# Side-chain replacements in a minibinder against diadenosine tetraphosphate hydrolase

The target is a diadenosine tetraphosphate hydrolase from Bacteriovoracales, or possibly one domain of it.

Target sequence: MAEFTLHPRLEDSSVFVCDLDLCQVRLNFDGDLDWLLLIPRRAGLEELIDLDDKDQAQLVKEVNFVSRVLKDEVRPDKINVASLGNQVPQLHIHVIARYKNDRAWPGATFGHPPINEFDEQRAEFWKQKLGLGLN

Starting 66-residue minibinder: MDIDKLPEEYFRILGKAVLKEYIRLYKKEGGPPEEINVTIEYKGKEYDVYLPAPQIDKLFQKILSI

In silico complex, binder last:
């Protein structure tokens, strides 16, 4: 059984928040946005279709859980859910709180640099809000 | 410089340095900088790296579009 290993670029660009049943949740180093990453803890995944049916269903549950917490806590105008992988092929799902006045609206945030330094207090905040898990 | 041909570790070190400097200059100057100069260390050697705005944009598309 191959061990799950986090891709170096995901580790370098984010901080650990919590583990859910399937995904490691991380907060992207973005001083402007609450931008979470969900990484299924399975070896060798690049695409959603690489997950079996049970894990695909679990992934959706966890994306929905994180989205609900974001909606309740920071009241965004929209939540963006995306999977890219063109630069980092390890499967990871972006869950991003968006506002009509944020730096990239109405476009996607990818490639759009922040203008504020990352605040480690945001990571602690999300650890407490998400660390209670689905329970 | 050809960002697409940089060694992966060099690229990651450069990306972090450029992003940090971008934020600093943005706050200092009140807008996006038109160029960035940074010094990075890679495998025990220092490199002075100059990036004009098109190269900054290309670097950000690669490091911030994961």
């Amino acid at each position: 059984m191959a061990e799950f290993t986090l891709h170096p670029r995901l580790e370098d660009s984010s901080v650990f928040v919590c583990d859910l049943d399937l995904c490691q949740v991380r907060l992207n180093f973005d001083g402007d946005l609450d931008w979470l990453l969900l990484i299924p803890r399975r070896a060798g995944l690049e695409e959603l279709i690489d997950l079996d049916d049970k894990d695909q269903a679990q992934l959706v549950k966890e994306v929905n859980f994180v989205s609900r917490v974001l909606k309740d806590e920071v009241r965004p105008d929209k939540i963006n859910v995306a999977s890219l992988g063109n630069q980092v092929p390890q499967l990871h799902i972006h869950v991003i709180a968006r506002y009509k006045n944020d730096r990239a609206w109405p476009g996607a945030t990818f490639g759009h640099p922040p203008i504020n330094e990352f605040d480690e207090q945001r990571a602690e905040f999300w650890k407490q809000k998400l660390g209670l898990g689905l329970n | 410089m050809d960002i697409d041909k940089l060694p992966e570790e060099y690229f990651r070190i450069l990306g972090k340095a450029v992003l940090k400097e971008y934020i600093r200059l943005y706050k200092k100057e009140g807008g996006p900088p038109e160029e960035i100069n940074v010094t990075i260390e890679y495998k025990g050697k220092e490199y002075d790296v100059y990036l004009p705005a098109p190269q900054i944009d290309k670097l950000f598309q690669k490091i911030l579009s994961i």

The site on the target includes a helix bearing R9 and D12, the region from L84 to H94, and a proline-rich loop from F110 to E117. The binder's first helix meets the target helix through F11, R12 and K16, and the proline-rich loop through L19, Y22, I23 and Y26. Its second helix contributes F60, K62 and L64, followed by a short tail of S65 and I66. All structures and binding effects described here are computed, not measured.

## 1. R12M

Swapped into the starting design, R12M boosts predicted binding. Methionine lies against target R9 and D12 as arginine does, but gives up the salt bridge to D12, and binder K16 also stops packing there. One possible explanation is that removing a positive charge beside target R9 outweighs these losses. R12M is carried forward.

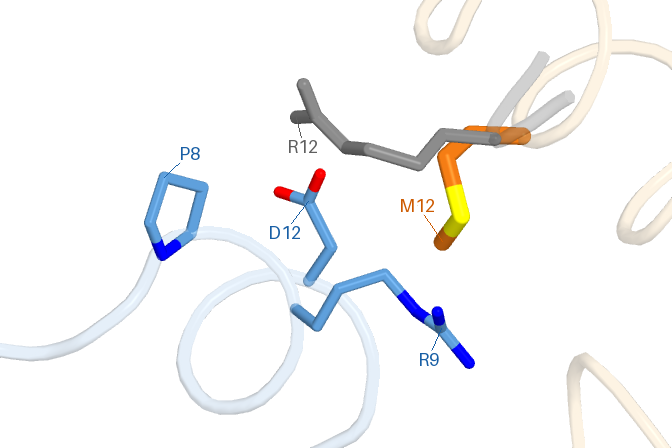
R12M beside target P8, R9 and D12, with the old side chain in gray, the new one in orange and target residues in blue. These views use one predicted model apiece and draw its polar contacts as dashes; only those that persist from model to model count as bonds in the text.

## 2. Y26H+L64M

With Y26H+L64M, modelled binding deteriorates. Histidine keeps the contact with target I115. M64 still rests on target G111 and P113 and adds H112, but the backbone-to-backbone hydrogen bond with G111 disappears. Hydrogen bonds from binder S65 to target G111 and from binder K27 to target N116 also go. The added packing apparently cannot make up for these bonds, and the pair is dropped.

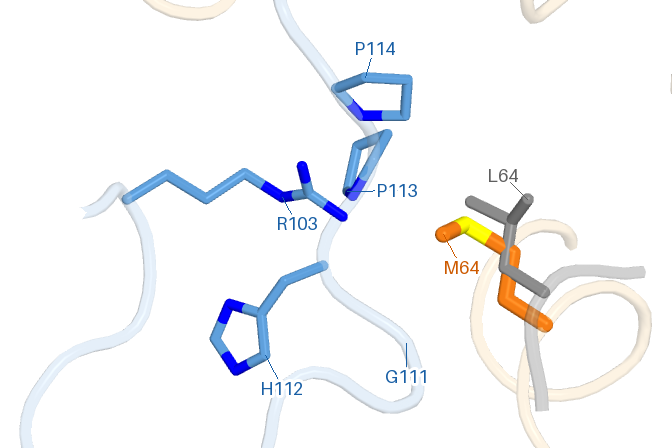
L64M with target R103, G111, H112, P113 and P114.

## 3. E8Y+K62A

Should the binder carry E8Y+K62A, its affinity is expected to hold steady. Where E8 only grazes target R9, tyrosine packs against it and hydrogen-bonds to target D12. A62 retains the hydrogen bond to R9, which uses the binder's backbone and needs no lysine side chain. The new contacts bring no net gain, and neither replacement is kept.

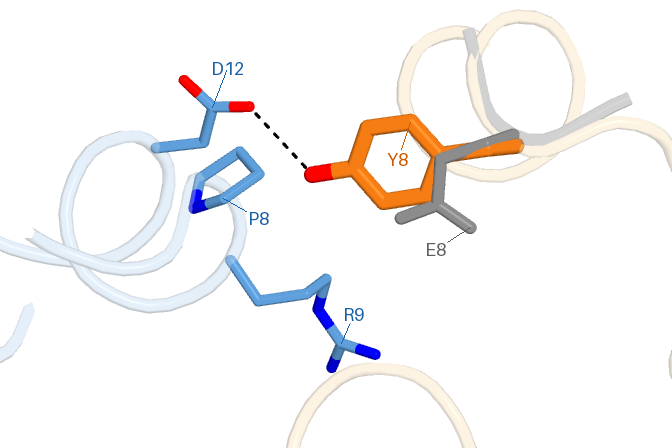
E8Y with target P8, R9 and D12.

## 4. M12V+L64K

Compared with the best design so far, M12V+L64K is predicted to reduce affinity sharply. The variant has no reliable modelled placement, so its contacts are unknown. Valine is shorter than methionine and less suited to a helix, while lysine puts a charge where leucine meets target G111 and P113. Either could be responsible, and both are discarded.

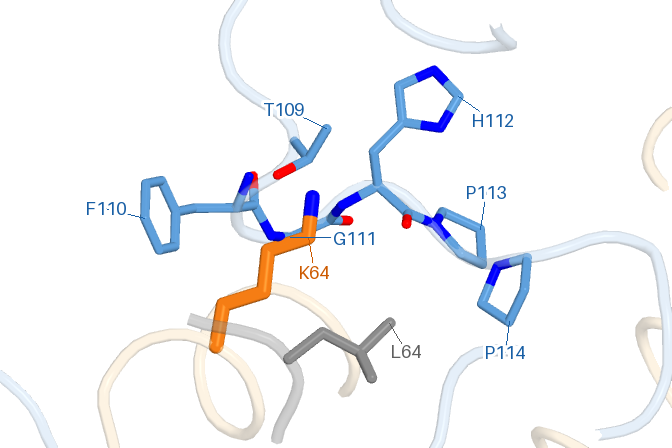
L64K, with the variant laid onto the earlier design's pose, beside target residues T109 to P114.

## 5. M12D+I23L

Adding M12D+I23L should make binding much weaker. Again, no bound arrangement can be modelled with confidence. Aspartate at binder position 12 may be repelled by the target's own D12, and leucine may fit target P114 to E117 less well than isoleucine does. The effects cannot be separated, and the best design so far still carries only R12M.

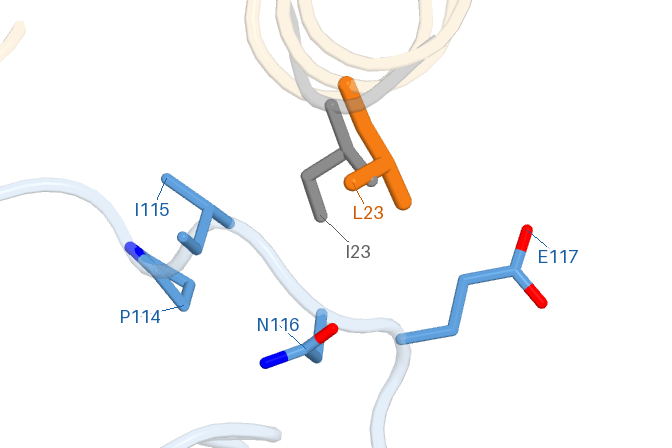
I23L with target P114, I115, N116 and E117.

## 6. I63Y+S65T

The computed interaction with the target benefits from I63Y+S65T. I63 has only marginal contact with target R9, whereas Y63 hydrogen-bonds to it through the binder's backbone. T65 preserves serine's hydrogen bond to the target's G111 backbone, and adds packing on F110 and a backbone hydrogen bond to Q87. Threonine plausibly suits this spot because it keeps a hydroxyl while offering a methyl group to the aromatic ring. Neither replacement is tested alone, and both are carried forward.

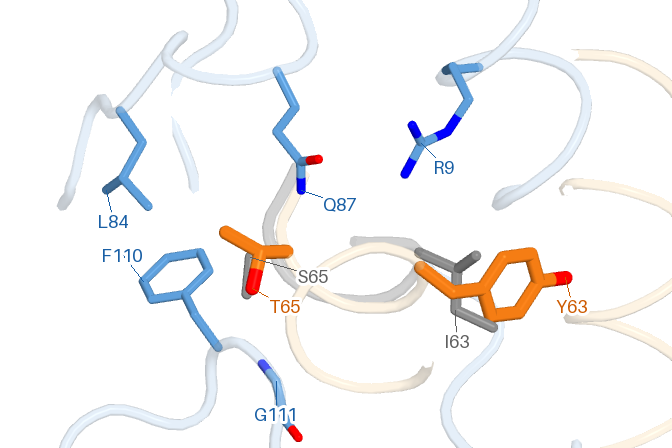
S65T and I63Y with target R9, L84, Q87, F110 and G111.

## 7. F60Q+I66L

Introduced into the best design so far, F60Q+I66L severely impairs predicted binding. Q60 still touches target P113, but a polar amide is probably a poorer partner for proline than an aromatic ring is. L66 leaves target V88 for S13, keeping a backbone hydrogen bond to H92 and adding one to H94. Lost nonpolar packing at either position could explain the decline, and the pair is rejected.

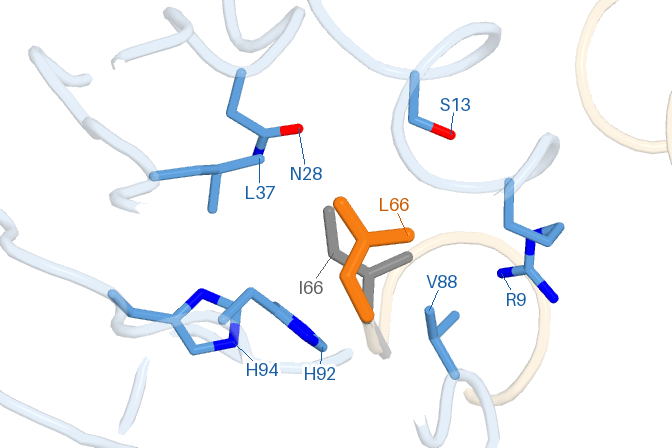
I66L with target R9, S13, N28, L37, V88, H92 and H94.

## 8. F11W

For F11W, modelled binding holds steady. In the best design so far, F11 only brushes target R9, and the larger tryptophan packs against it. Aromatic rings often pair well with arginine, but the closer contact gives no clear advantage here, so F11 stays.

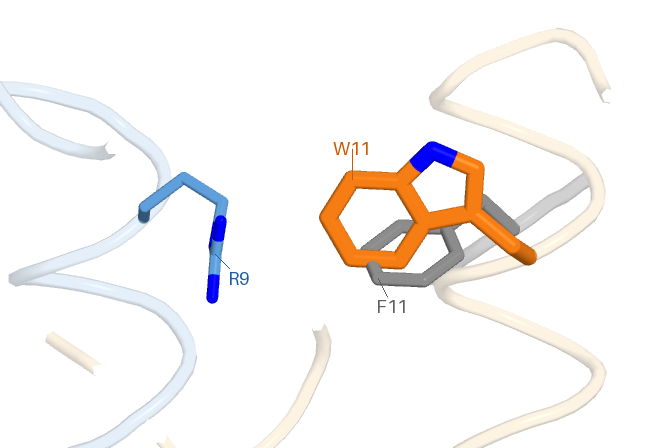
F11W beside target R9.

## 9. L19W+L64P

If the binder carries L19W+L64P, its affinity is expected to fall steeply. The modelled complex is too uncertain for contacts to be assigned. Tryptophan may be too bulky for the place L19 occupies against target P114. Proline lacks an amide hydrogen and distorts helices, so it could disrupt the backbone pairing of binder position 64 with target G111. Neither replacement is retained.

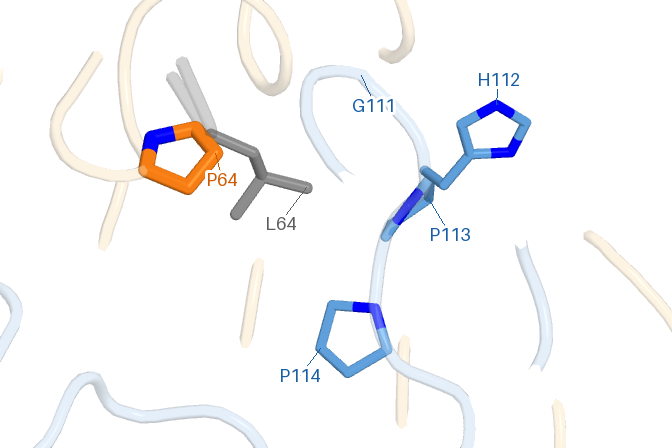
L64P with target G111, H112, P113 and P114.

## 10. K62Y

K62Y is predicted to preserve the affinity of the best design so far. Like lysine, tyrosine lies against target Q87 and makes a backbone hydrogen bond to R9, although the backbone bond to Q87 is lost. Together with the K62A variant, this suggests that the side chain here matters little. K62 stays.

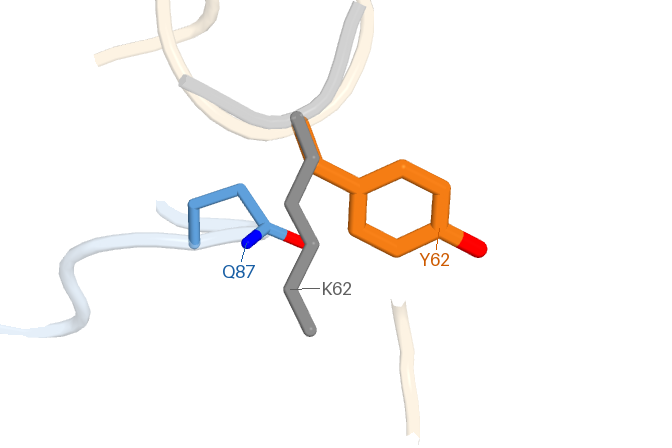
K62Y beside target Q87.

## 11. F11E+Q61N

Adding F11E+Q61N should leave binding about the same. E11 forms a salt bridge with target R9, while N61, like glutamine, remains at the fringe near Q87 and G111. Target D12 gains packing from binder M12 and a salt bridge from binder K16, but binder K62 loses its backbone bond to R9. Gains and losses may cancel, and the variant is not adopted.

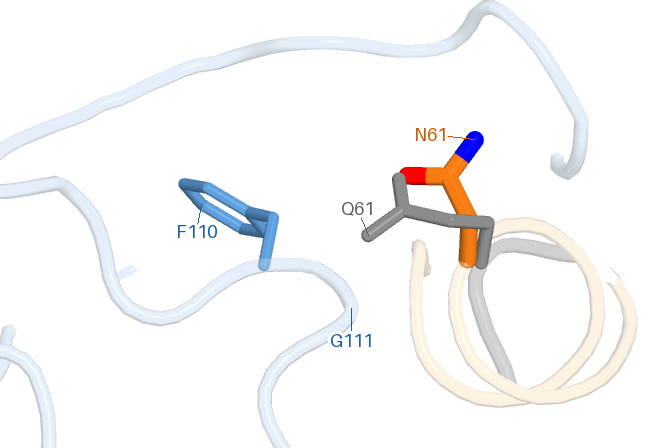
Q61N with target F110 and G111.

## 12. K62Y+I66T

The predicted interaction strengthens with K62Y+I66T. Y62 makes the same contacts as it does alone. I66 rests on target V88 with a backbone hydrogen bond to H92, whereas T66 nestles among L10, V88 and H92, hydrogen-bonds to H92, and pairs its backbone with those of G85 and V88. Binder F11 also regains its packing on target R9.

Because K62Y alone is neutral in the same design, the gain most likely comes from I66T. A small side chain with both a methyl and a hydroxyl seems to let the tail settle into this partly polar pocket. Both replacements are carried forward.

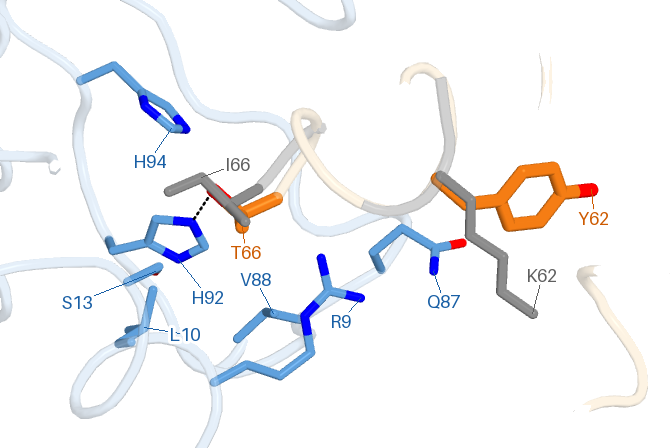
I66T and K62Y with target R9, L10, S13, Q87, V88, H92 and H94.

## 13. K16H+L19F

Swapped into the best design so far, K16H+L19F greatly impairs computed binding. Neither lysine nor histidine at position 16 contacts the target consistently, and F19 sits on target P114 as leucine does. Elsewhere, binder I23 loses target E117, L64 loses its backbone bond with G111, and T66 loses L10 while gaining a backbone bond to H92. The larger ring may shift the binder across the site, although an effect of K16H cannot be excluded. The pair is dropped.

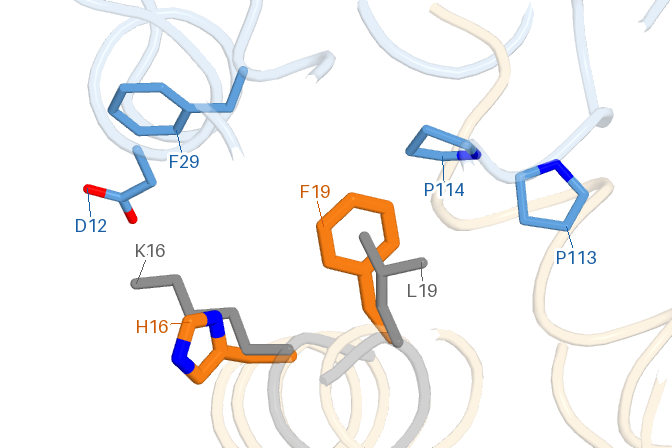
L19F and K16H with target D12, F29, P113 and P114.

## 14. Y26H

With Y26H alone, predicted binding is essentially unchanged. Either ring rests against target I115, and Y26 is retained. This points to L64M as the likelier cause of the decline in variant 2, though the surrounding design has since changed.

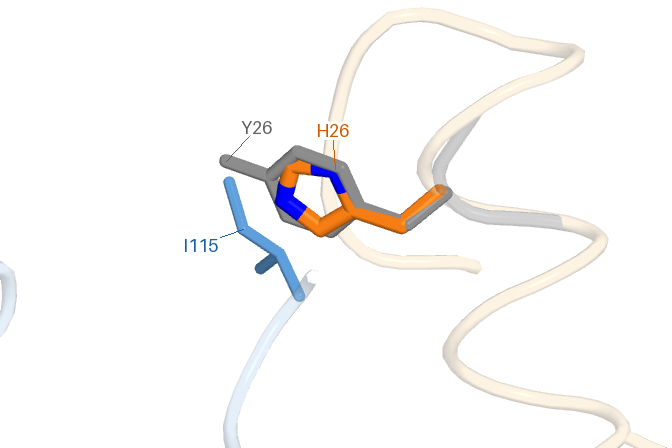
Y26H beside target I115.

## 15. Y62F

Should the binder carry Y62F, its affinity is expected to stay level. Phenylalanine maintains the packing on target Q87 and the backbone bond to R9, so the tyrosine hydroxyl appears dispensable. Binder T66 loses contact with target L10 at no evident cost. Y62 stays.

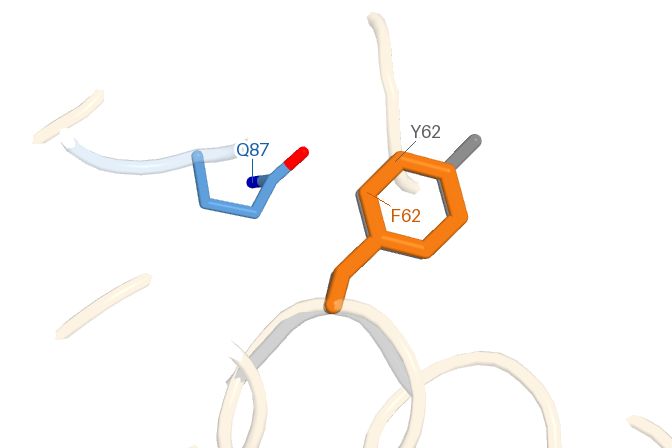
Y62F beside target Q87.

## 16. F11L+F60L

Relative to the best design so far, F11L+F60L is predicted to lower affinity greatly. L11 no longer holds contact with target R9, while L60 remains on P113. Binder L64 loses its backbone bond with target G111 and T65 comes away from F110, although Y62 gains a backbone bond to Q87. Position 11 tolerates other residues in earlier variants, whereas both variants lacking F60 fare badly. F60L is therefore the likelier cause, though it is not isolated. Neither replacement is kept.

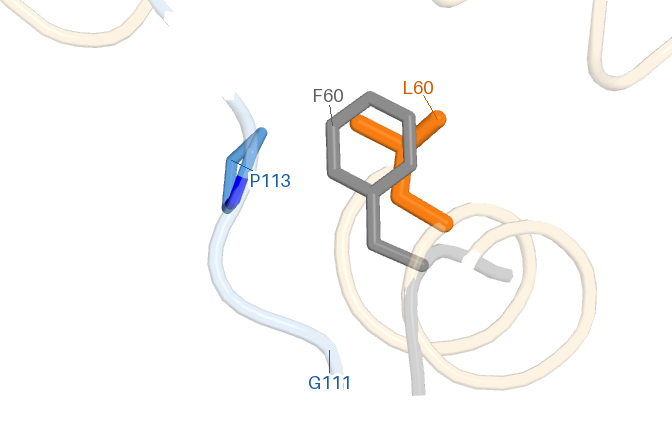
F60L with target G111 and P113.

## 17. I23L+K27N

Adding I23L+K27N is expected to weaken binding. Isoleucine spans target P114 to E117, but leucine reaches only I115 and N116. Position 27 stays peripheral, now skimming I115 alone. In the tail, T66 loses target L10 and its backbone pairing with V88, while gaining a backbone bond to H92. Isoleucine's branching may match the loop better, although K27N could contribute to the loss. The pair is not adopted.

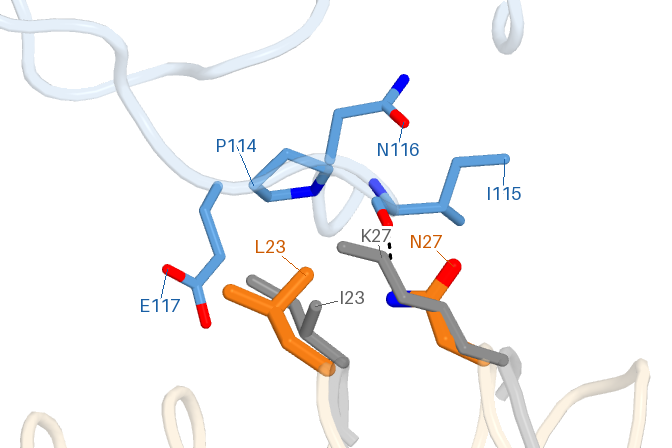
I23L and K27N with target P114, I115, N116 and E117.

## The final design

The best design overall is variant 12, which carries R12M+K62Y+I63Y+S65T+I66T. It is predicted to bind far better than the starting design, and its interface is modelled with confidence.

Final sequence: MDIDKLPEEYFMILGKAVLKEYIRLYKKEGGPPEEINVTIEYKGKEYDVYLPAPQIDKLFQYYLTT

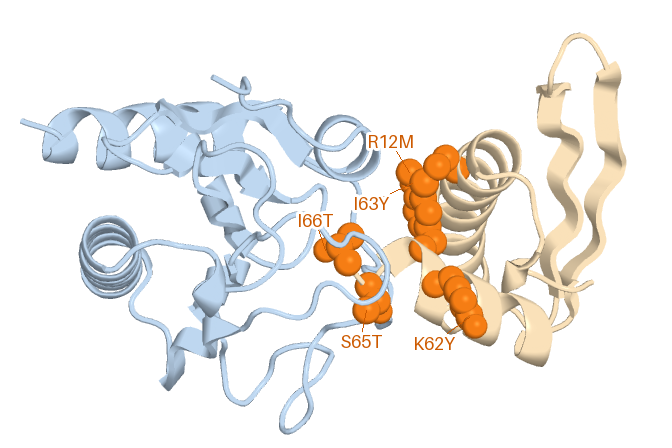
The final complex, with the target in pale blue, the binder in pale orange and side chains that differ from the start as orange spheres.

## What this target wants from a binder

Along the target's proline-rich loop, the predictions favor closely fitted nonpolar side chains: binder F60, L64 and Y22 on target P113, L19 on P114, I23 across P114 to E117, and a ring at position 26 on I115. In the tail they favor small hydroxyl-bearing residues, with T65 (introduced alongside Y63) at target F110 and G111, and T66 at G85, V88 and H92. Beside target R9, neutral methionine is preferred to arginine at binder position 12. Positions 8, 11 and 62 appear permissive, and extra contacts there bring no clear gain.

The predictions argue against disturbing the backbone hydrogen bond between binder L64 and target G111, since every variant seen to lose it fares worse. They also discourage replacing F60 or L64, enlarging L19, and placing leucine at 23 or 66 or valine or aspartate at 12. Each of these cautions rests on paired replacements, so it is firmest where the decline recurs, at binder positions 19, 23, 60 and 64.